The target was a bacterial acyl carrier protein.

Target sequence: MSVEEEVKEAIVQTLSVKPEEVKVEEKLSDSLGVDSTEMVDLTVALEKKFGVKIDAKEITKSSSPQEIVTLIESKKAAS

Starting binder sequence: PAMSEERRREFVDRLITAHARIYGVPRTPEFDGLVEAGVEEAERRVDVNDHEAYIIALASTVARVAREAKARQ

Here is the predicted structure of the unmutated complex.
Amino acid sequence: MSVEEEVKEAIVQTLSVKPEEVKVEEKLSDSLGVDSTEMVDLTVALEKKFGVKIDAKEITKSSSPQEIVTLIESKKAAS
Amino acid sequence: PAMSEERRREFVDRLITAHARIYGVPRTPEFDGLVEAGVEEAERRVDVNDHEAYIIALASTVARVAREAKARQ
Repeated sequence: MSVEEEVKEAIVQTLSVKPEEVKVEEKLSDSLGVDSTEMVDLTVALEKKFGVKIDAKEITKSSSPQEIVTLIESKKAAS
Repeated sequence: PAMSEERRREFVDRLITAHARIYGVPRTPEFDGLVEAGVEEAERRVDVNDHEAYIIALASTVARVAREAKARQ
């Protein structure tokens, strides 16, 4: 599975949304109406899924799925 | 707007469960106490009316305490 596919899966499962609702280039707050606690829950899910350290400030409700993918790819390359 | 005490307790509990699991540290009363002490200190420093900053401060604190506990194993 690609990082993009795995991030989308984490978003769908953690936020209880449909896959078609995940807009890759839109802020999660705009597309899905997520709040700050849900974004922290997503950060935790991503840390577990990818085995990388993600500080809570690095992924916010203003992040897009594409920005999250880029962040995770960079962390995997650095580890 | 400040998070209710019930929502705070539930959120911190979720963070503790998740980070203890991620870092492989046992969730003991001692660990929970370290987290609560760290959270209370963070709450004294952060503007609790800035909801996003508050949530980030709580999450960052739990993650830090869990990582420190792992390092002591």

All structures and outcomes here reflect how a prediction model saw the interface, and none was measured in the lab.

## Mutant 1

The binder first received Arg7Lys + Ile22Glu, both in helix 1. Arg7 had no lasting contact with the target, while Ile22 rested against target Lys48. The mutant was a far poorer predicted binder than the start, and the model could not place it confidently. Although glutamate might have paired with the lysine, losing isoleucine's nonpolar packing may have mattered more.

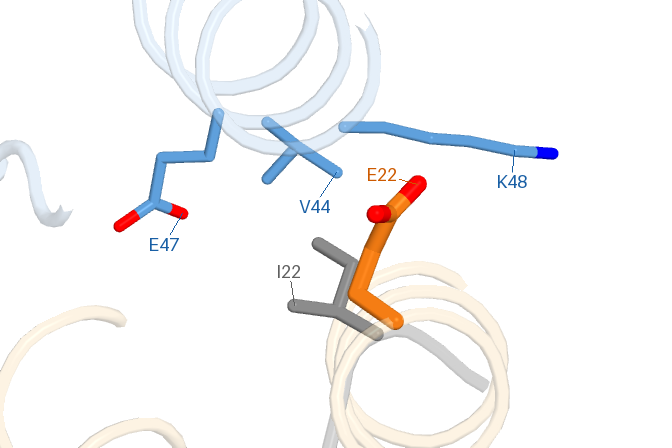
Ile22Glu is overlaid on the earlier pose near target Val44, Glu47 and Lys48, with the old side chain gray, the new one orange and target residues blue. Only one of the repeated predictions is pictured each time, with dashes for its possible hydrogen bonds; a bond that most other predictions lack is treated as absent in the text.

## Mutant 2

Glu52His + Arg67Gln altered helix 3. Glu52 had grazed target Ser36, Thr60 and Lys61, and Arg67 lay against target Lys53 despite their shared positive charge. By the model, this mutant was much less likely to bind than the start. No reliable pose emerged, so any relief from the repulsion was apparently insufficient.

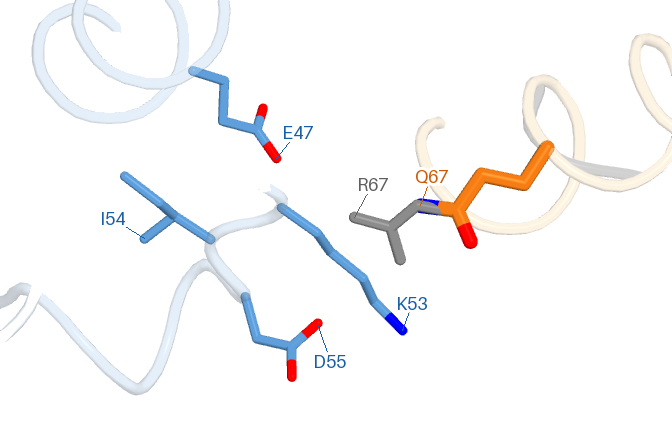
Arg67Gln is superposed on the earlier pose beside target Glu47, Lys53, Ile54 and Asp55.

## Mutant 3

In Arg7Asn + Phe11Met, only the phenylalanine had been engaged, reaching from helix 1 to target Thr37 and Val40. The result was a far poorer predicted binder than the start. Its placement was uncertain, perhaps because flexible methionine could not replace a broad, rigid ring.

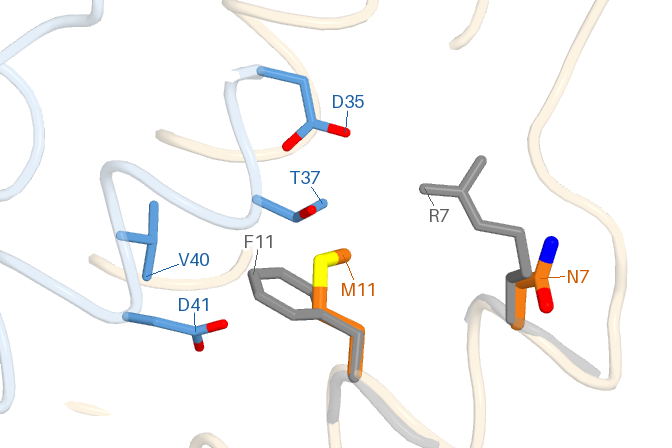
Phe11Met and Arg7Asn are laid onto the earlier pose by target Asp35, Thr37, Val40 and Asp41.

## Mutant 4

Arg21Glu + Ile55Val reversed a helix 1 charge that sat near the likewise positive target Lys48, and shortened a helix 3 residue lying on target Ser36 and Thr37. This was a far better predicted binder than the start and became the running best.

Glu21 formed a salt bridge with target Lys48, Val55 kept the old contacts and added target Val40, and binder Ile22 reached target Glu47. Turning repulsion into attraction was a plausible cause, though the smaller valine may also have fitted better.

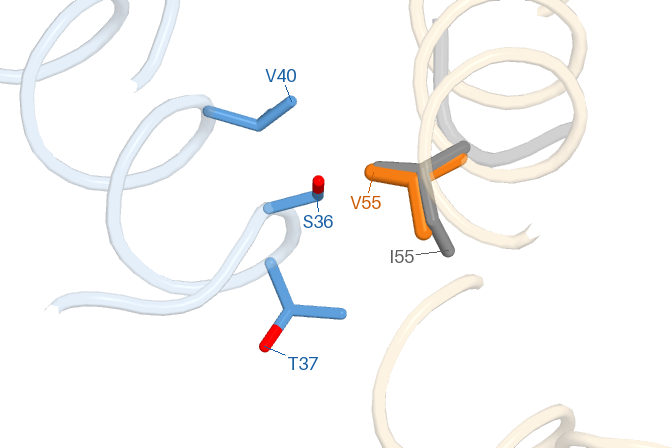
Ile55Val is shown with target Ser36, Thr37 and Val40.

## Mutant 5

Ser60Leu + Arg67Gln replaced a helix 3 serine that brushed target Ala56 and the arginine beside target Lys53. The model judged it far less likely to bind than the running best.

The binder adopted a different pose. Leu60 met target Val40 and Thr43, while Gln67 lay on target Val44 and made hydrogen bonds involving backbone atoms with target Asp41 and Lys48. The added nonpolar side chain may have encouraged this less favorable arrangement.

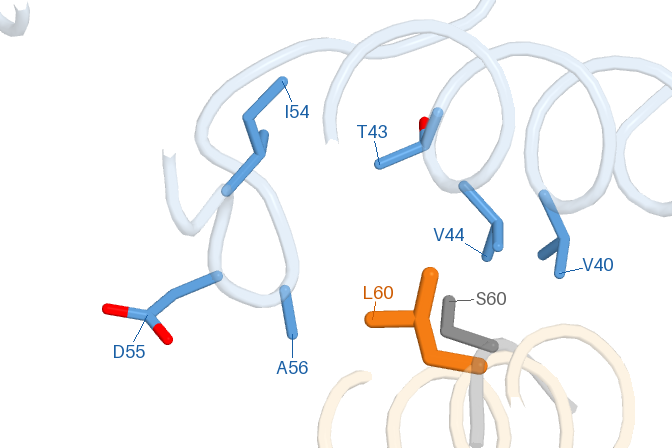
Ser60Leu appears near target Val40, Thr43 and Ala56, with the old binder laid onto the new pose.

## Mutant 6

Before Leu15Phe + Val55Thr, Leu15 in helix 1 just reached target Val40, and Val55 sat against target Ser36, Thr37 and Val40. The pair gave a much poorer predicted binder than the running best, with no dependable pose. Extra bulk at position 15 or a polar hydroxyl at 55 could have disturbed the packing around target Val40.

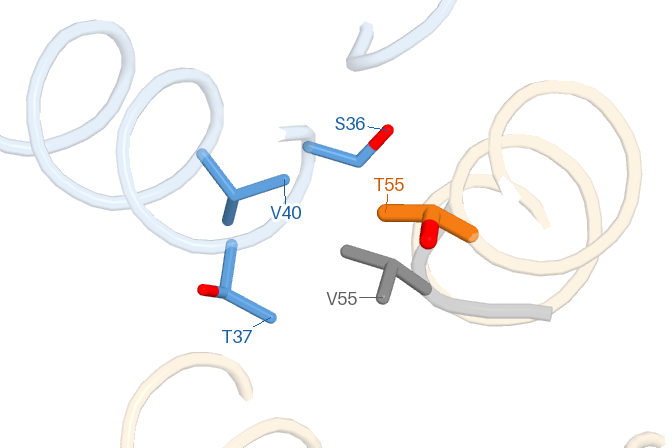
Val55Thr is drawn beside target Ser36, Thr37 and Val40.

## Mutant 7

Glu52Tyr + Arg67Leu removed the glutamate skimming target Ser36, Thr60 and Lys61, along with the arginine against target Lys53. Binding was less likely than for the running best, by the model.

Tyr52 only brushed target Ser36, Lys57 and Thr60, and Leu67 scarcely reached target Lys53. Binder Glu21 gained packing against target Lys48, but binder Ile22 lost target Glu47. Giving up a negative charge near target Lys61 may have contributed.

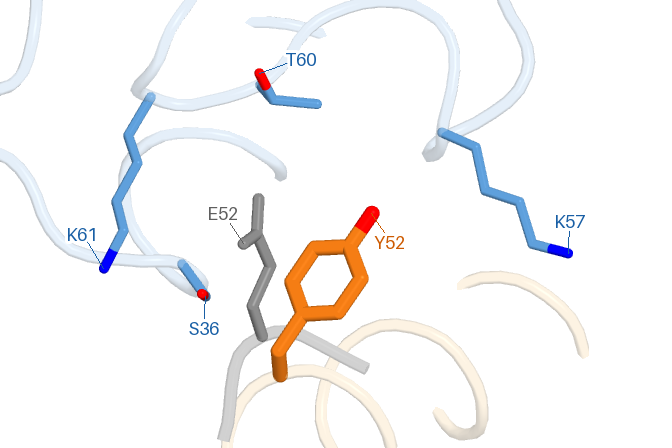
Glu52Tyr is shown among target Ser36, Lys57, Thr60 and Lys61.

## Mutant 8

Phe11Tyr + Glu52Lys added a hydroxyl to the ring covering target Thr37 and Val40, and reversed the charge near target Lys61. Compared with the running best, it was a far poorer predicted binder. The model found no convincing pose. Burying the hydroxyl or bringing two lysines together could each have been costly.

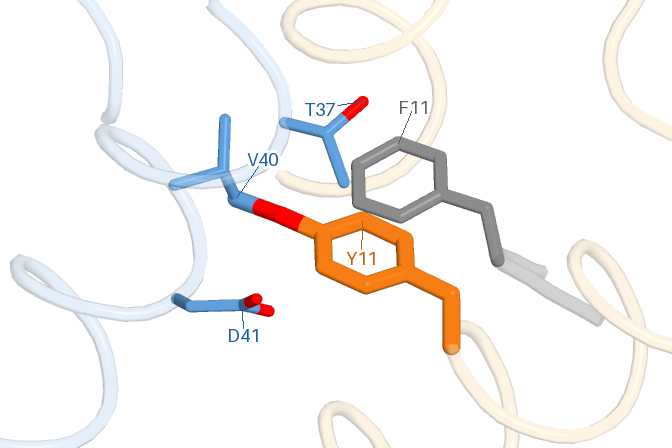
Phe11Tyr appears with target Thr37, Val40 and Asp41.

## Mutant 9

Glu52Asp + Ser60Glu changed two loosely engaged helix 3 residues, Glu52 by target Ser36, Thr60 and Lys61, and Ser60 by target Ala56. By the model, the mutant was more likely to bind, and both mutations passed into the running best.

Asp52 hydrogen-bonded to target Ser36 and formed a salt bridge with target Lys61. Glu60 lay along target Lys57 and paired with its charge. Elsewhere, binder Tyr23 met target Lys53, and binder His51 hydrogen-bonded to target Asp35. Both acids seemed to have the reach needed for their lysines, though their contributions were not separated.

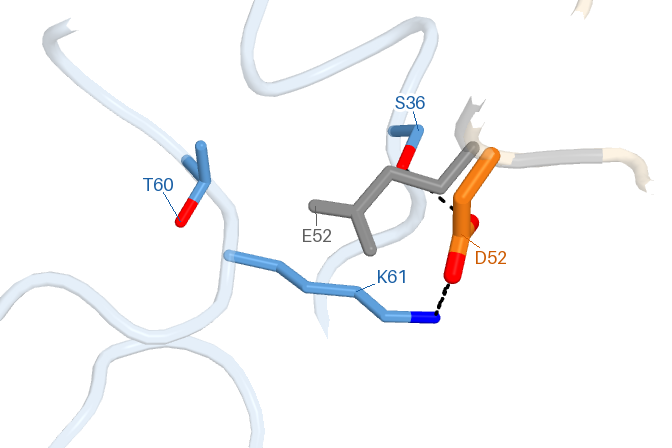
Glu52Asp is drawn with target Ser36, Thr60 and Lys61.

## Mutant 10

Ala18Leu + Val55Lys enlarged a helix 1 alanine touching target Val44 and the valine on target Ser36 and Thr37. A far poorer predicted binder than the running best resulted, and it could not be docked with confidence. Either site may have lacked room, and lysine would also have brought a charge into a packed region.

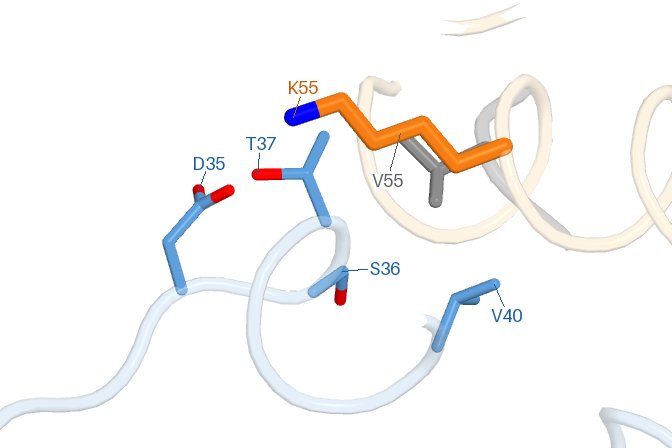
Val55Lys is overlaid on the earlier pose near target Asp35, Ser36, Thr37 and Val40.

## Mutant 11

Arg7Gln + Glu60Trp replaced an arginine now grazing target Asp35 and Thr37, and the glutamate paired with target Lys57. This mutant was a poorer predicted binder than the running best.

Gln7 had no stable partner, Trp60 merely skimmed target Asp55 and Ala56, and binder His51 lost its hydrogen bond to target Asp35. The large ring probably did not make up for the missing salt bridge.

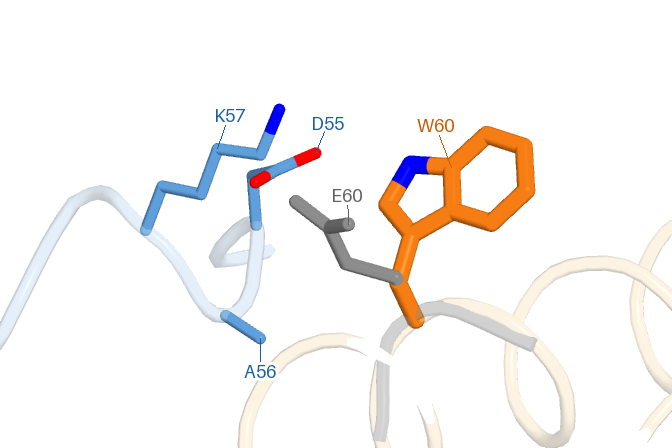
Glu60Trp is shown beside target Asp55, Ala56 and Lys57.

## Mutant 12

Glu43Arg + Arg67Glu reversed charges in binder helices 2 and 3, at positions with no persistent target contact in the running best. The mutant was a better predicted binder and became the new running best.

Neither new residue engaged the target steadily. Binder Leu15 settled onto target Val40, while binder Ala18, Ile22 and Tyr23 lost their packing against target Val44, Glu47 and Lys53, respectively. These contacts did not explain the gain, although a longer-range attraction between Glu67 and target Lys53 was possible.

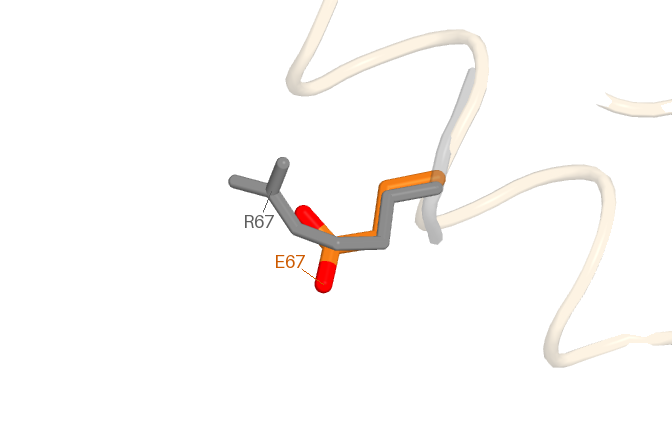
Arg67Glu is shown with no target residue near enough to draw.

## Mutant 13

Glu40Asp + Val55Leu combined two conservative mutations. Binder Glu40 in helix 2 had no regular partner, and Val55 rested on target Ser36 and Thr37. The model rated the mutant much less likely to bind than the running best.

Asp40 stayed free and Leu55 kept the same neighbors, but binder Arg7 and His51 lost their bonds to target Asp35, and binder Leu15 left target Val40. The longer, differently branched leucine may have nudged the surfaces apart.

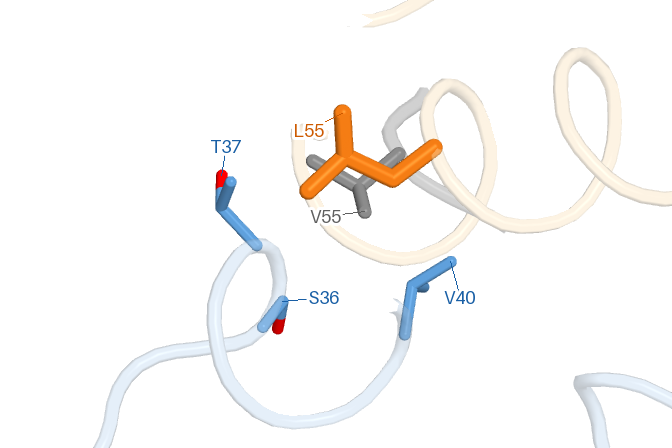
Val55Leu appears alongside target Ser36, Thr37 and Val40.

## Mutant 14

Phe11Arg + Tyr23Ala exchanged two helix 1 rings, one seated on target Thr37 and Val40, the other lightly touching target Lys53. It was a far poorer predicted binder than the running best and lacked a trustworthy pose. A charged arginine was probably ill suited to the methyl groups that Phe11 had covered.

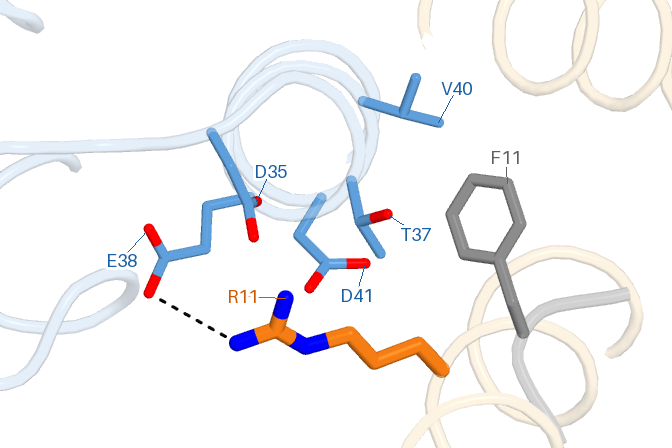
Phe11Arg is drawn among target Asp35, Thr37, Glu38, Val40 and Asp41.

## Mutant 15

Asp13Ser + Ile22Phe also fell in helix 1, where Asp13 had no steady partner and Ile22 leaned on target Lys48. By the model, binding was about as likely as before, and the running best was retained.

Ser13 remained unengaged, while Phe22 lay against target Glu47, Val52 and Lys53. Position 22 seemed able to trade one set of nonpolar contacts for another.

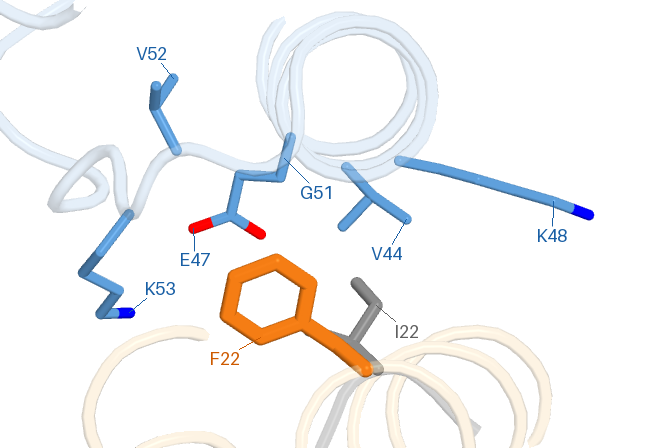
Ile22Phe is shown near target Glu47, Lys48, Val52 and Lys53.

## Mutant 16

Arg7Glu + Leu15Tyr replaced an arginine that now formed a salt bridge with target Asp35 and a hydrogen bond with target Thr37, plus the leucine on target Val40. Relative to the running best, this was a much poorer predicted binder.

Glu7 held no contact, while Tyr15 spanned target Val40 and Val44. Binder His51 switched from target Asp35 to Thr37, and binder Val55 lost that threonine. Binder His19 gained a hydrogen bond to target Glu47, and binder Asp52 pressed against target Ser36. These additions apparently could not offset losing both links to target Asp35.

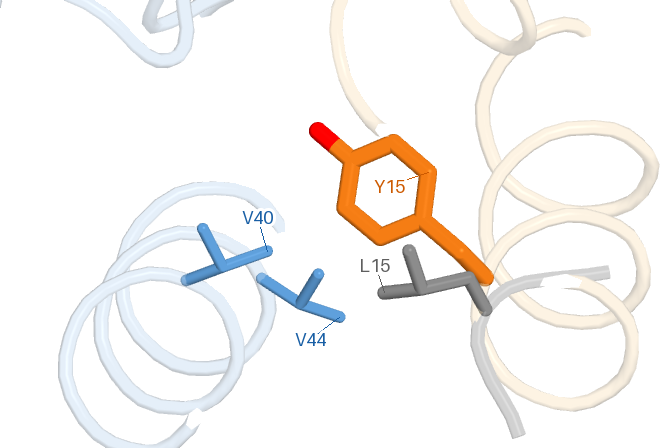
Leu15Tyr appears with target Val40 and Val44.

## Mutant 17

Glu5Arg + His51Phe changed an unengaged helix 1 residue and the helix 3 histidine hydrogen-bonded to target Asp35. The mutant was about as good a predicted binder as the running best and was not carried forward.

Arg5 found no partner, and Phe51 rested on target Asp35 and Thr37. Ring packing may have compensated for the lost hydrogen bond.

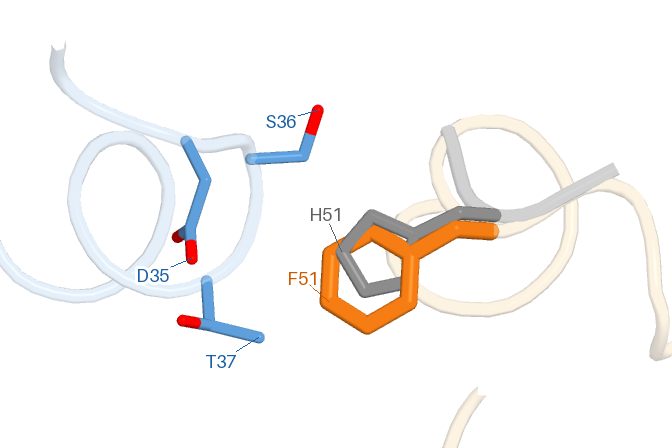
His51Phe is drawn beside target Asp35, Ser36 and Thr37.

## Mutant 18

Phe11Glu + Asp52Lys replaced the ring on target Thr37 and Val40 and the aspartate bonded to target Ser36 and Lys61. The model found it far less likely to bind than the running best and gave no assured placement. Both mutations looked unfavorable, one putting an acid on a largely nonpolar patch and the other setting lysine against lysine.

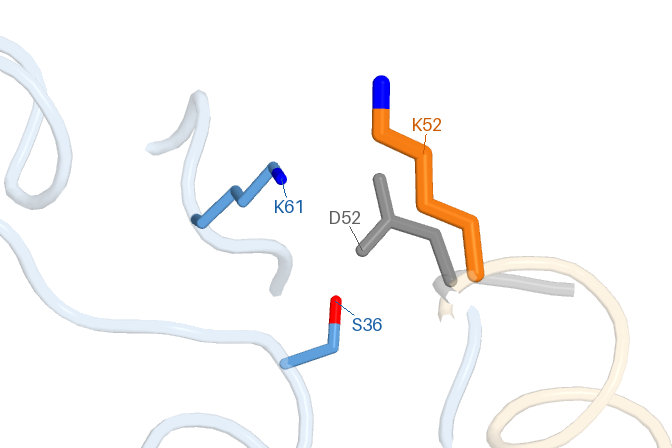
Asp52Lys is superposed on the earlier pose with target Ser36 and Lys61.

## Mutant 19

Arg14His + Glu60Phe altered the salt bridge partners of target Asp41 and Lys57, in binder helices 1 and 3 respectively. The outcome was a far poorer predicted binder than the running best.

His14 made a hydrogen bond to target Asp41, Phe60 lay across target Asp55, Ala56 and Lys57, and binder Glu67 met target Lys53. These contacts were probably inadequate substitutes for the charge pairs.

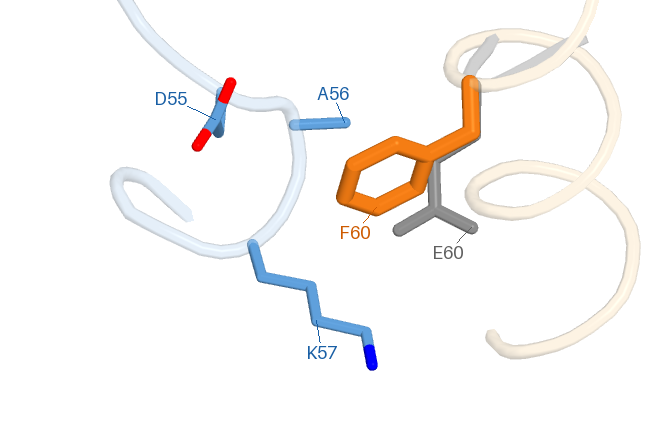
Glu60Phe is shown with target Asp55, Ala56 and Lys57.

## The overall best

Mutant 12 ranked highest and was a far better predicted binder than the start. It carried Arg21Glu + Glu43Arg + Glu52Asp + Ile55Val + Ser60Glu + Arg67Glu.

Final binder sequence: PAMSEERRREFVDRLITAHAEIYGVPRTPEFDGLVEAGVEEARRRVDVNDHDAYVIALAETVARVAEEAKARQ

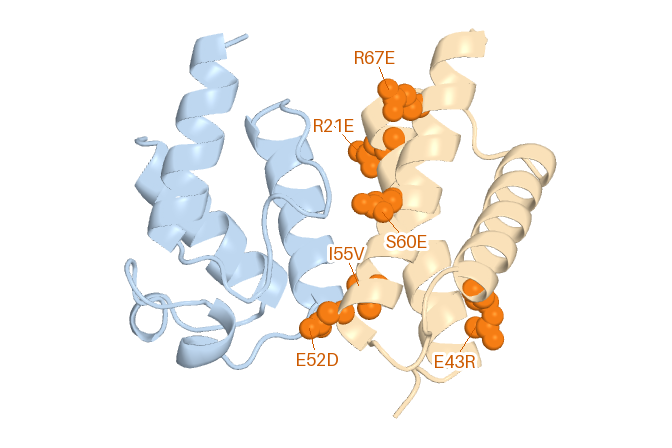
The whole final complex shows the target in pale blue and the binder in pale orange, with side chains that differ from the start as orange spheres.

## What the target wanted

The predictions favored a closely fitted nonpolar center on binder helices 1 and 3, with Phe11, Leu15, Val55 and Ala59 covering the patch formed by target Ser36, Thr37 and Val40. Every mutant that replaced Phe11, Leu15 or Val55 fared far worse, although each also carried a second mutation. Farther out, binder Ile22 and Ile56 lay against target Lys48 and Lys57.

Around that center, the model preferred complementary charges. Binder Arg7 and Arg14 paired with target Asp35 and Asp41, while binder Glu21, Asp52 and Glu60 paired with target Lys48, Lys61 and Lys57. Binder His51 added a hydrogen bond to target Asp35, though phenylalanine was tolerated at both 51 and 22.

The predictions argued against adding charge, polarity or bulk to the center, facing the target's lysines with positive side chains, and trading salt bridges for aromatic rings.